Substitutions in a nanobody against a Glossina DUF4777 domain-containing protein

The target is a DUF4777 domain-containing protein from Glossina, possibly a single domain of it: MPVKVSKQIKDVVMRSLKELREPASYAVIVNHIADKTGIHPEVITMWTPRALNTFIQHGFVEKIEDKYQLAQSGRDAQASSDRS

The starting nanobody, numbered sequentially along its chain: QVQLVETGGGLVQTGGSLRLSCKASGRTFSLYNMGWFRQAPGKERDFVAKINWSGRTITYADSVKGRFTISRDNASNMVYLLMNNLKPEDTAVYYCAADRYVVTAGGDLVRKTYWGQGTQVTVSS

A model of the two together, with the target as the first chain:
Amino acid sequence: MPVKVSKQIKDVVMRSLKELREPASYAVIVNHIADKTGIHPEVITMWTPRALNTFIQHGFVEKIEDKYQLAQSGRDAQASSDRS
Amino acid sequence: QVQLVETGGGLVQTGGSLRLSCKASGRTFSLYNMGWFRQAPGKERDFVAKINWSGRTITYADSVKGRFTISRDNASNMVYLLMNNLKPEDTAVYYCAADRYVVTAGGDLVRKTYWGQGTQVTVSS
């Protein structure tokens, strides 16, 4: 069964990465989303790996060892937004 | 799907206490965020209290904070609302609510909310 990753789901995952502001393991990301949204982890785990992989493929996120973080361009954009 | 049945309503004097119970049918109760709402005659349905799926996050309306306590028991599929120091303003039909998020075939998050039939609470002066 194909599982699509909508813009809404991508936005939830991306927001979590921006709010964490540091490299985070998969478990930390899932827990952060669950705490902020009230979505149960069983639902979050259905789509989070695919969203992260999509971001990696398009250069928005990088995975180093077992942790995920925004790619340099995304960190630069976030730093500029924080100063505005 | 979940079905919700409230019990424990009744007539009570000002300053009294009641405990409302909500029995949820179904094997996925632990996936649901649970809450209580109330509706007085001629008014909109108002939020009272909610407790998330894990039980770690609890929120109360300002008007009941310090007097009401929400709790859940996942082993028995029950949600409770302990109401202390009741006031005439607390008179209403109390509804149990359950919600969860699901993912559509299109990949969208949809919040599904289920309601009980309600139980009457009447606080006399």

All structures and binding effects described here are inferred by computation, and none has been measured.

1. The first variant makes L31R in the binder's CDR1, where Leu31 rests against the target's His40. Relative to the starting design, our first template, L31R is likely to be neutral for binding. Arg31 keeps the His40 contact and adds a salt bridge to the target's Glu42, while the binder's Tyr101 picks up target Gly38. The charges are complementary, but the new contacts bring no clear advantage, and the template stays.

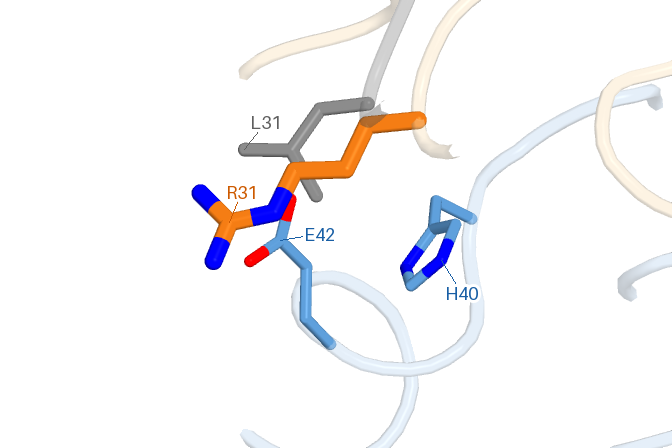
L31R beside target His40 and Glu42, with the old side chain gray, the new one orange and target residues blue. Throughout, dashed lines are the polar contacts of just the one model drawn; the description keeps to bonds found in a majority of the models.

2. A105Y enlarges a CDR3 residue, Ala105, that only grazes the target's Lys4. Once it is made, the predicted interaction is preserved at about the template's level. Tyr105 reaches the target's Met1, and binder Leu31 gains contact with target Glu42. Chain ends are often mobile, so leaning on Met1 may be worth little. The substitution is not kept.

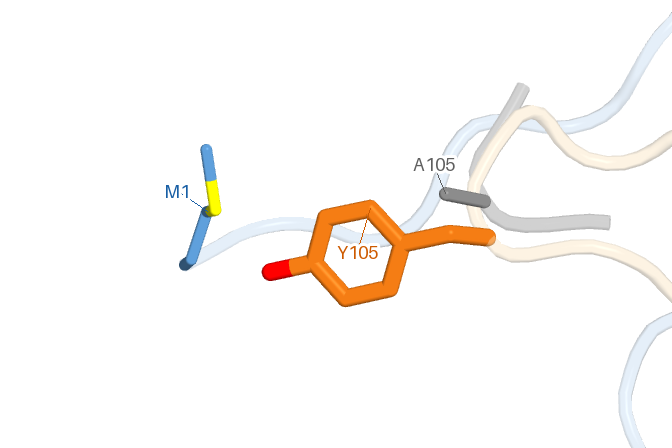
A105Y with the target's Met1.

3. Y101K replaces the CDR3 tyrosine that lies against the target's Ile39. If it goes ahead, the template is expected to be the better binder. The variant cannot be placed on the target with confidence, so there are no new contacts to interpret. A flexible, charged lysine is probably a poor substitute for an aromatic ring against a nonpolar isoleucine. Tyr101 stays.

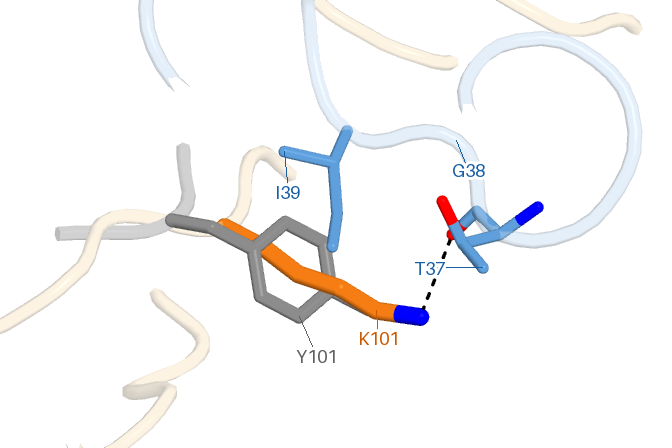
Y101K near target Thr37, Gly38 and Ile39.

4. G106L adds a side chain in CDR3, where Gly106 brushes the target's Lys4 and Ser6. Following this substitution, the target is predicted to be bound about as well as by the template. Leu106 makes only glancing contact with Lys4, and binder Leu31 again touches target Glu42. The added leucine seems to find no nonpolar surface to cover, and it is not adopted.

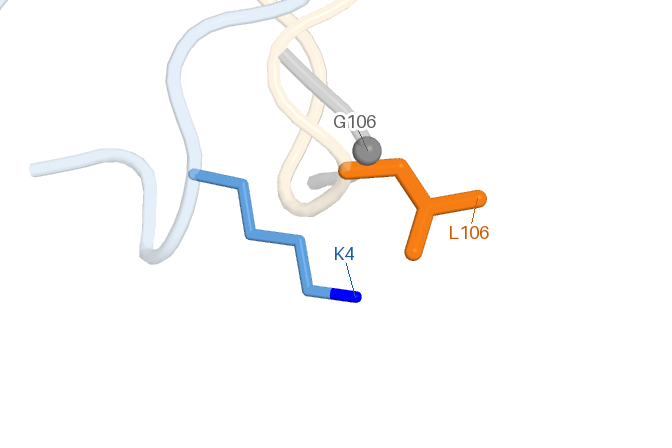
G106L with the target's Lys4.

5. Y101W puts a larger aromatic in place of Tyr101, the binder's contact with target Ile39. As I read the prediction, this is a gain for binding. Trp101 still lies on Ile39, and nearby binder Val103 now meets Val43 and Trp47 on a target helix. The broad indole may seat CDR3 better against this nonpolar surface, which would also fit the poor showing of lysine. This variant becomes the template.

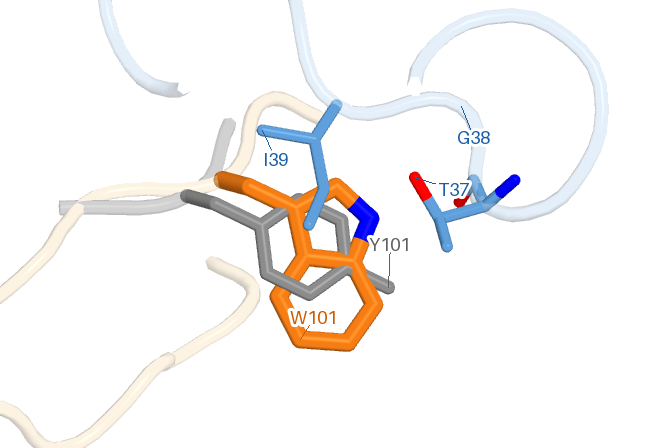
Y101W near target Thr37, Gly38 and Ile39.

6. L109F alters a CDR3 leucine that nestles against the target's helical Gln8 and Ile9 and hydrogen-bonds to Gln8 through its backbone. On this prediction, it would make binding much weaker. No reliable arrangement of the complex emerges. Phenylalanine is hydrophobic too, so shape is the likelier problem: a flat, rigid ring may not fit where the branched leucine does. Leu109 is retained.

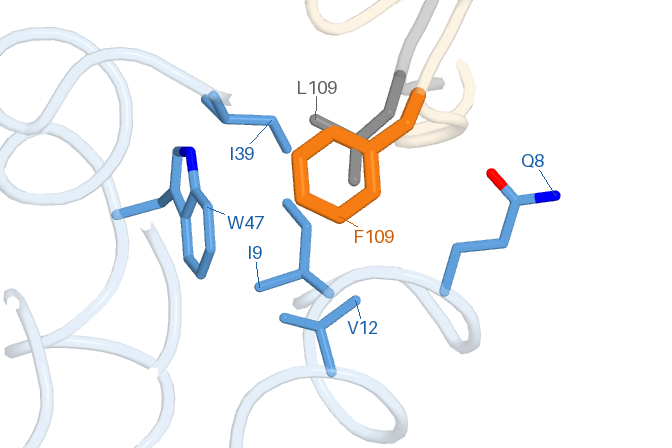
L109F among target Gln8, Ile9, Val12, Ile39 and Trp47.

7. This variant combines W53Y in CDR2 with G107F in CDR3. Trp53 lies against the target's His40 and Pro41, and the backbone of Gly107 hydrogen-bonds to target Ser6. Relative to the template, the pair is likely to be highly detrimental to binding. The binder's position becomes uncertain. Tyrosine offers less ring surface, and phenylalanine could crowd a close backbone approach, but this variant cannot tell us which matters. Neither is kept.

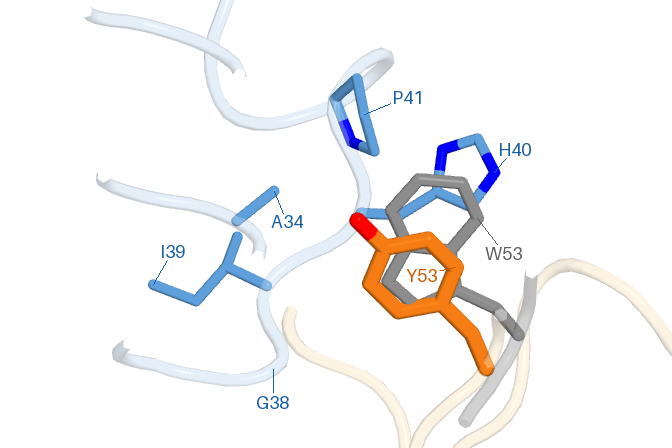
W53Y near target Ala34, Gly38, Ile39, His40 and Pro41.

8. L31R returns, now in the template carrying Trp101, where Leu31 still touches the target's His40. Once it is made, the modelled interaction is strengthened. Arg31 lies along target His40 and Glu42 and forms a salt bridge with the latter. These are the contacts it made in variant 1, so they do not explain the different outcome. Perhaps the charge pair pays off only when CDR3 is better seated. Arg31 joins Trp101 in the template.

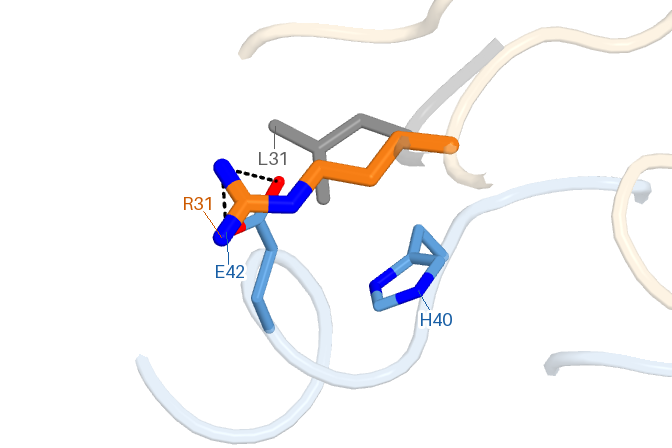
L31R beside target His40 and Glu42.

9. W53I exchanges the CDR2 tryptophan resting on the target's His40 and Pro41 for a smaller aliphatic residue. If it goes ahead, the template is predicted to be by far the better binder. The variant has no dependable placement on the target. Histidine and proline rings both pack well against a broad aromatic face, which isoleucine cannot supply, so hydrophobicity alone seems insufficient. Trp53 stays.

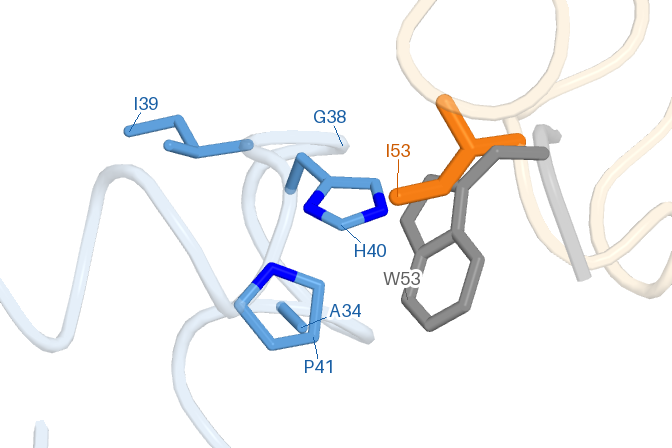
W53I near target Ala34, Gly38, Ile39, His40 and Pro41.

10. G106L is tried again, with Trp101 and Arg31 in place and Gly106 still just brushing the target's Lys4 and Ser6. Following it, the target is expected to be bound far worse than by the template. Leu106 hardly reaches Lys4, while binder Val103 loses target Val43 and Met46, and binder Ala105 loses its backbone hydrogen bond with Lys4. Leucine may disturb a loop arrangement that the template of variant 4 had not yet acquired. It is set aside.

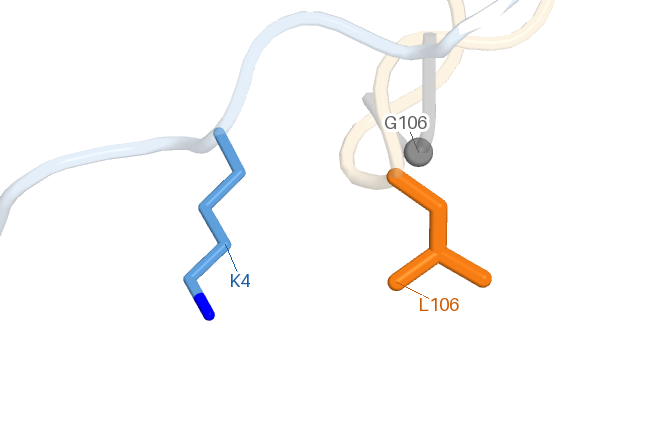
G106L with the target's Lys4.

11. L109Q puts a polar side chain in place of binder Leu109, which here touches the target's Gln8, Ile9, Ile39 and Trp47 and keeps its backbone bond to Gln8. I read this as a large predicted loss for binding. The complex no longer takes a trustworthy shape. Glutamine is similar in size, but burying its amide among mostly nonpolar groups is probably costly. The template is unchanged.

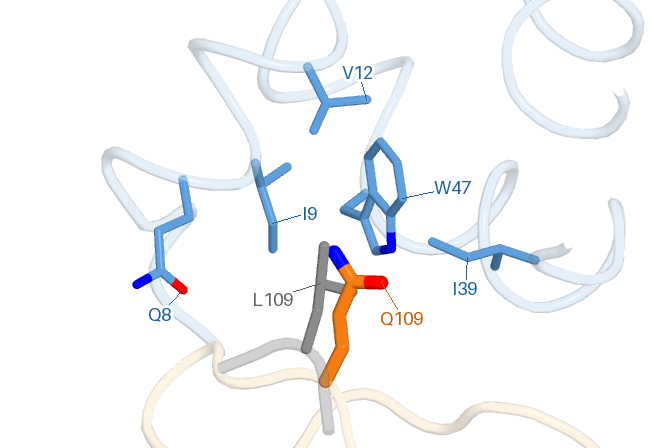
L109Q among target Gln8, Ile9, Val12, Ile39 and Trp47.

12. G107F and L109G together change two CDR3 residues. Gly107 hydrogen-bonds to the target's Ser6, and Leu109 bonds to target Gln8 while contacting Ile9, Ile39 and Trp47. On this prediction, the pair would make binding much weaker. Again the binder cannot be positioned confidently. The variant adds bulk at a close backbone contact and removes a hydrophobic anchor, and either could account for the result. Both are dropped.

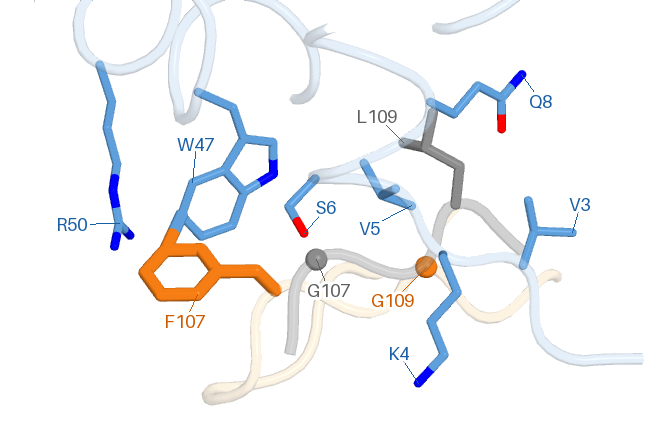
G107F and L109G near target Val3, Lys4, Val5, Ser6, Gln8, Trp47 and Arg50.

13. N52L in CDR2 is paired with G106Q in CDR3. Asn52 has no consistent contact with the target, and Gly106 only skims target Lys4 and Ser6. Relative to the template, the pair is likely to be beneficial for binding. Leu52 settles against the target's Gly38, whose lack of a side chain allows a close approach, while Gln106 remains at the margin of Lys4 and Ser6. The new packing is a plausible cause, but neither substitution is tested alone. Both enter the template.

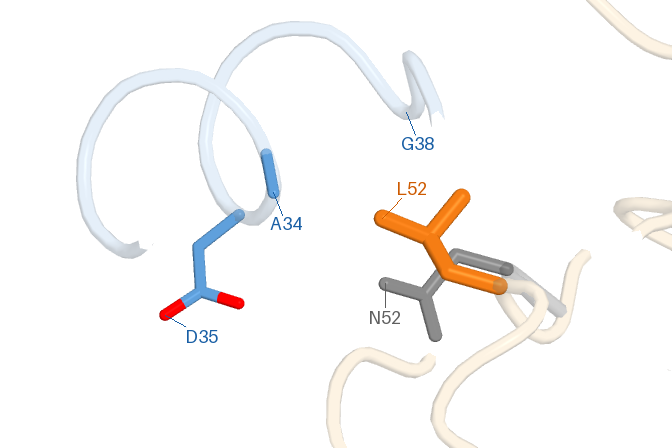
N52L near target Ala34, Asp35 and Gly38.

14. G107Q gives a side chain to the CDR3 glycine whose backbone bonds to the target's Ser6. Once it is made, the computed interaction is severely undermined. Gln107 keeps that bond and adds contact with target Val3. However, binder Val103 loses target Val3 and Val43, and binder Ala105 loses its backbone bond to Lys4. Glycine's small size or backbone freedom probably lets the whole loop lie properly, so a local gain can cost more elsewhere. Gly107 stays.

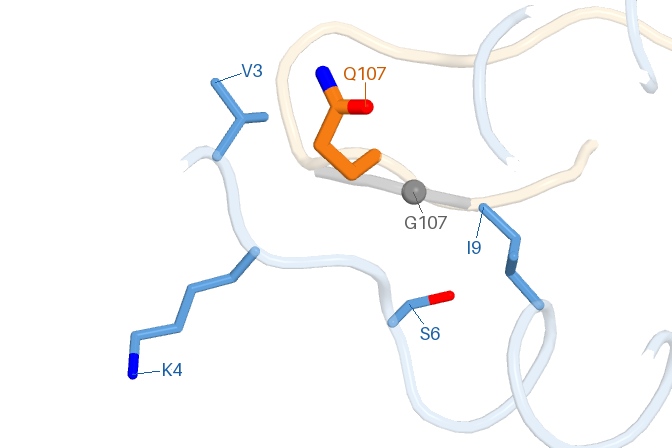
G107Q near target Val3, Lys4, Ser6 and Ile9.

15. R31L restores the original CDR1 leucine in place of Arg31, which touches the target's His40 and forms a salt bridge with Glu42. If it goes ahead, the template is expected to be much the better binder. Leu31 touches both target residues but cannot pair with the charge, and the backbone bond from binder Ala105 to target Lys4 also disappears. Together with variants 1 and 8, this suggests that the salt bridge matters more as the rest of the interface develops. Arg31 is retained.

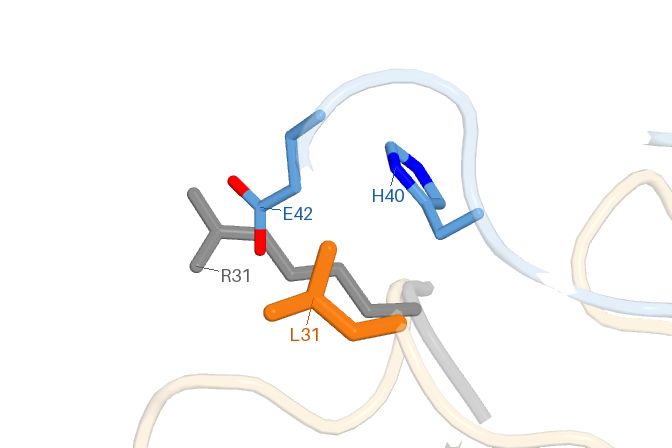
R31L beside target His40 and Glu42.

16. R31E reverses the charge of the same binder arginine, the partner of target His40 and Glu42. Following it, the target is predicted to be bound far worse than by the template. Glu31 keeps only His40. In CDR3, Val103 loses target Val3 and Val43, and Ala105 loses its bond to Lys4. Repulsion from Glu42 may shift the binder, although the leucine result suggests that losing the positive charge is damaging enough. The template stands.

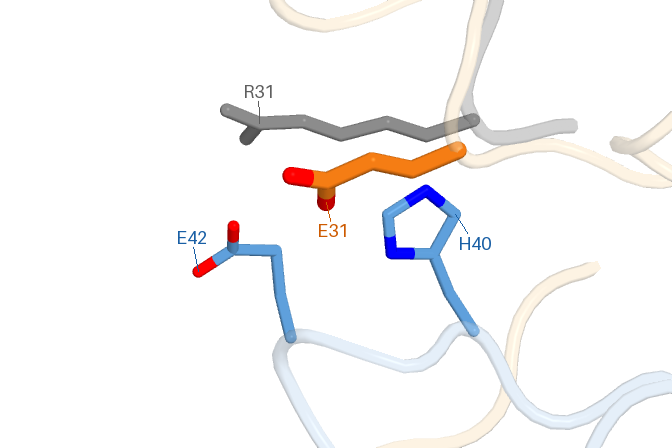
R31E beside target His40 and Glu42.

17. Q106D places an acid in CDR3, where Gln106 lightly touches the target's Lys4 and Ser6. As I read the prediction, it makes little difference to binding. Asp106 has the same faint contacts and forms no salt bridge with Lys4. The position is probably exposed to solvent and accepts either polar residue, whereas leucine's effect depended on the template. Gln106 stays.

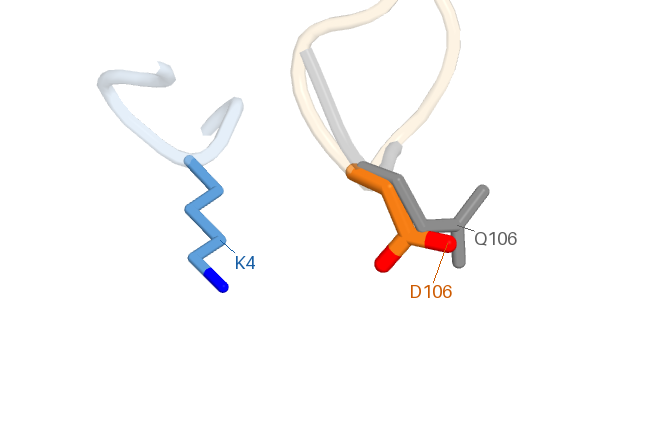
Q106D with the target's Lys4.

18. T57D in CDR2 is combined with G107N in CDR3. Thr57 grazes the target's Asp35, and Gly107 makes its backbone bond to target Ser6. On this prediction, the pair would make binding much weaker. Asp57 has no lasting target contact. Asn107 keeps the Ser6 bond and adds one to the backbone of Lys4, and binder Trp53 gains one to the backbone of target Gly38. Yet binder Leu52 loses Gly38, and Val103 loses target Val3 and Val43. The Val103 losses echo G107Q, but an acid near Asp35 could also hurt, and the effects cannot be separated. Neither is kept.

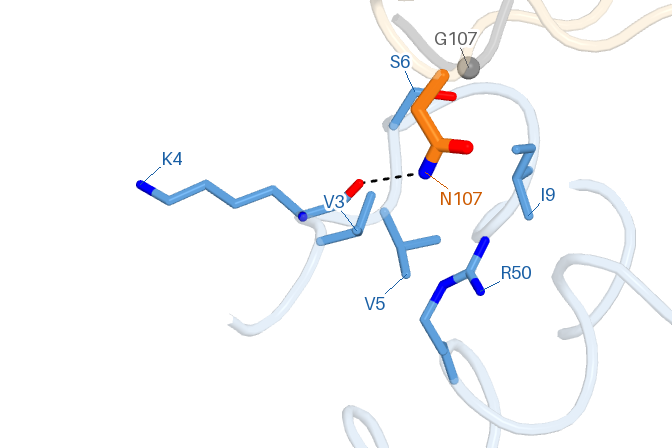
G107N near target Val3, Lys4, Val5, Ser6, Ile9 and Arg50.

The best design overall is variant 13, which carries L31R, N52L, Y101W and G106Q. It is predicted to bind far better than the starting nanobody, though its modelled interface is only moderately confident.

Its sequence is: QVQLVETGGGLVQTGGSLRLSCKASGRTFSRYNMGWFRQAPGKERDFVAKILWSGRTITYADSVKGRFTISRDNASNMVYLLMNNLKPEDTAVYYCAADRWVVTAQGDLVRKTYWGQGTQVTVSS

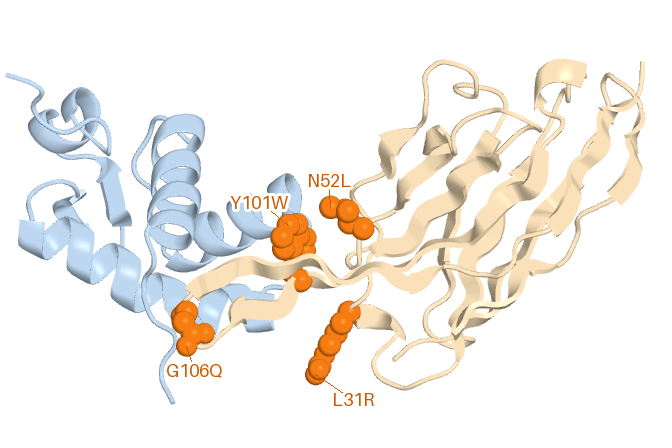
The whole final complex, with the target pale blue, the binder pale orange and the side chains that differ from the start as orange spheres.

The predictions favor a CDR3 that covers the target's nonpolar surface. That means tryptophan at binder position 101 against Ile39, and leucine at 109 against Gln8, Ile9 and Trp47. Val103, never itself varied, touches target Val3, Val43, Met46 and Trp47. The backbones of binder Ala105, Gly107 and Leu109 hydrogen-bond to target Lys4, Ser6 and Gln8, respectively. Glycine is preferred at 107, while 106 accepts glutamine or aspartate.

Around the target's Gly38 to His40 loop, the predictions favor the broad ring of binder Trp53, which spans Ala34, Gly38, His40 and Pro41. Binder Asn33 bonds to the Gly38 backbone and Leu52 rests beside it, though that leucine's benefit is not separated from Gln106's. The target's acids are met by arginines: Glu42 by Arg31 and Arg100, and Asp35 by Arg56. Of these, only position 31 is tested.

The predictions argue against lysine at binder position 101, isoleucine at 53, phenylalanine or glutamine at 109, and added side chains at 107. Once the interface has developed, they also disfavor leucine at 106 and leucine or glutamate at 31. Above all, they favor keeping CDR3 seated, since new contacts do not appear to compensate when Val103 loses its hold on the target.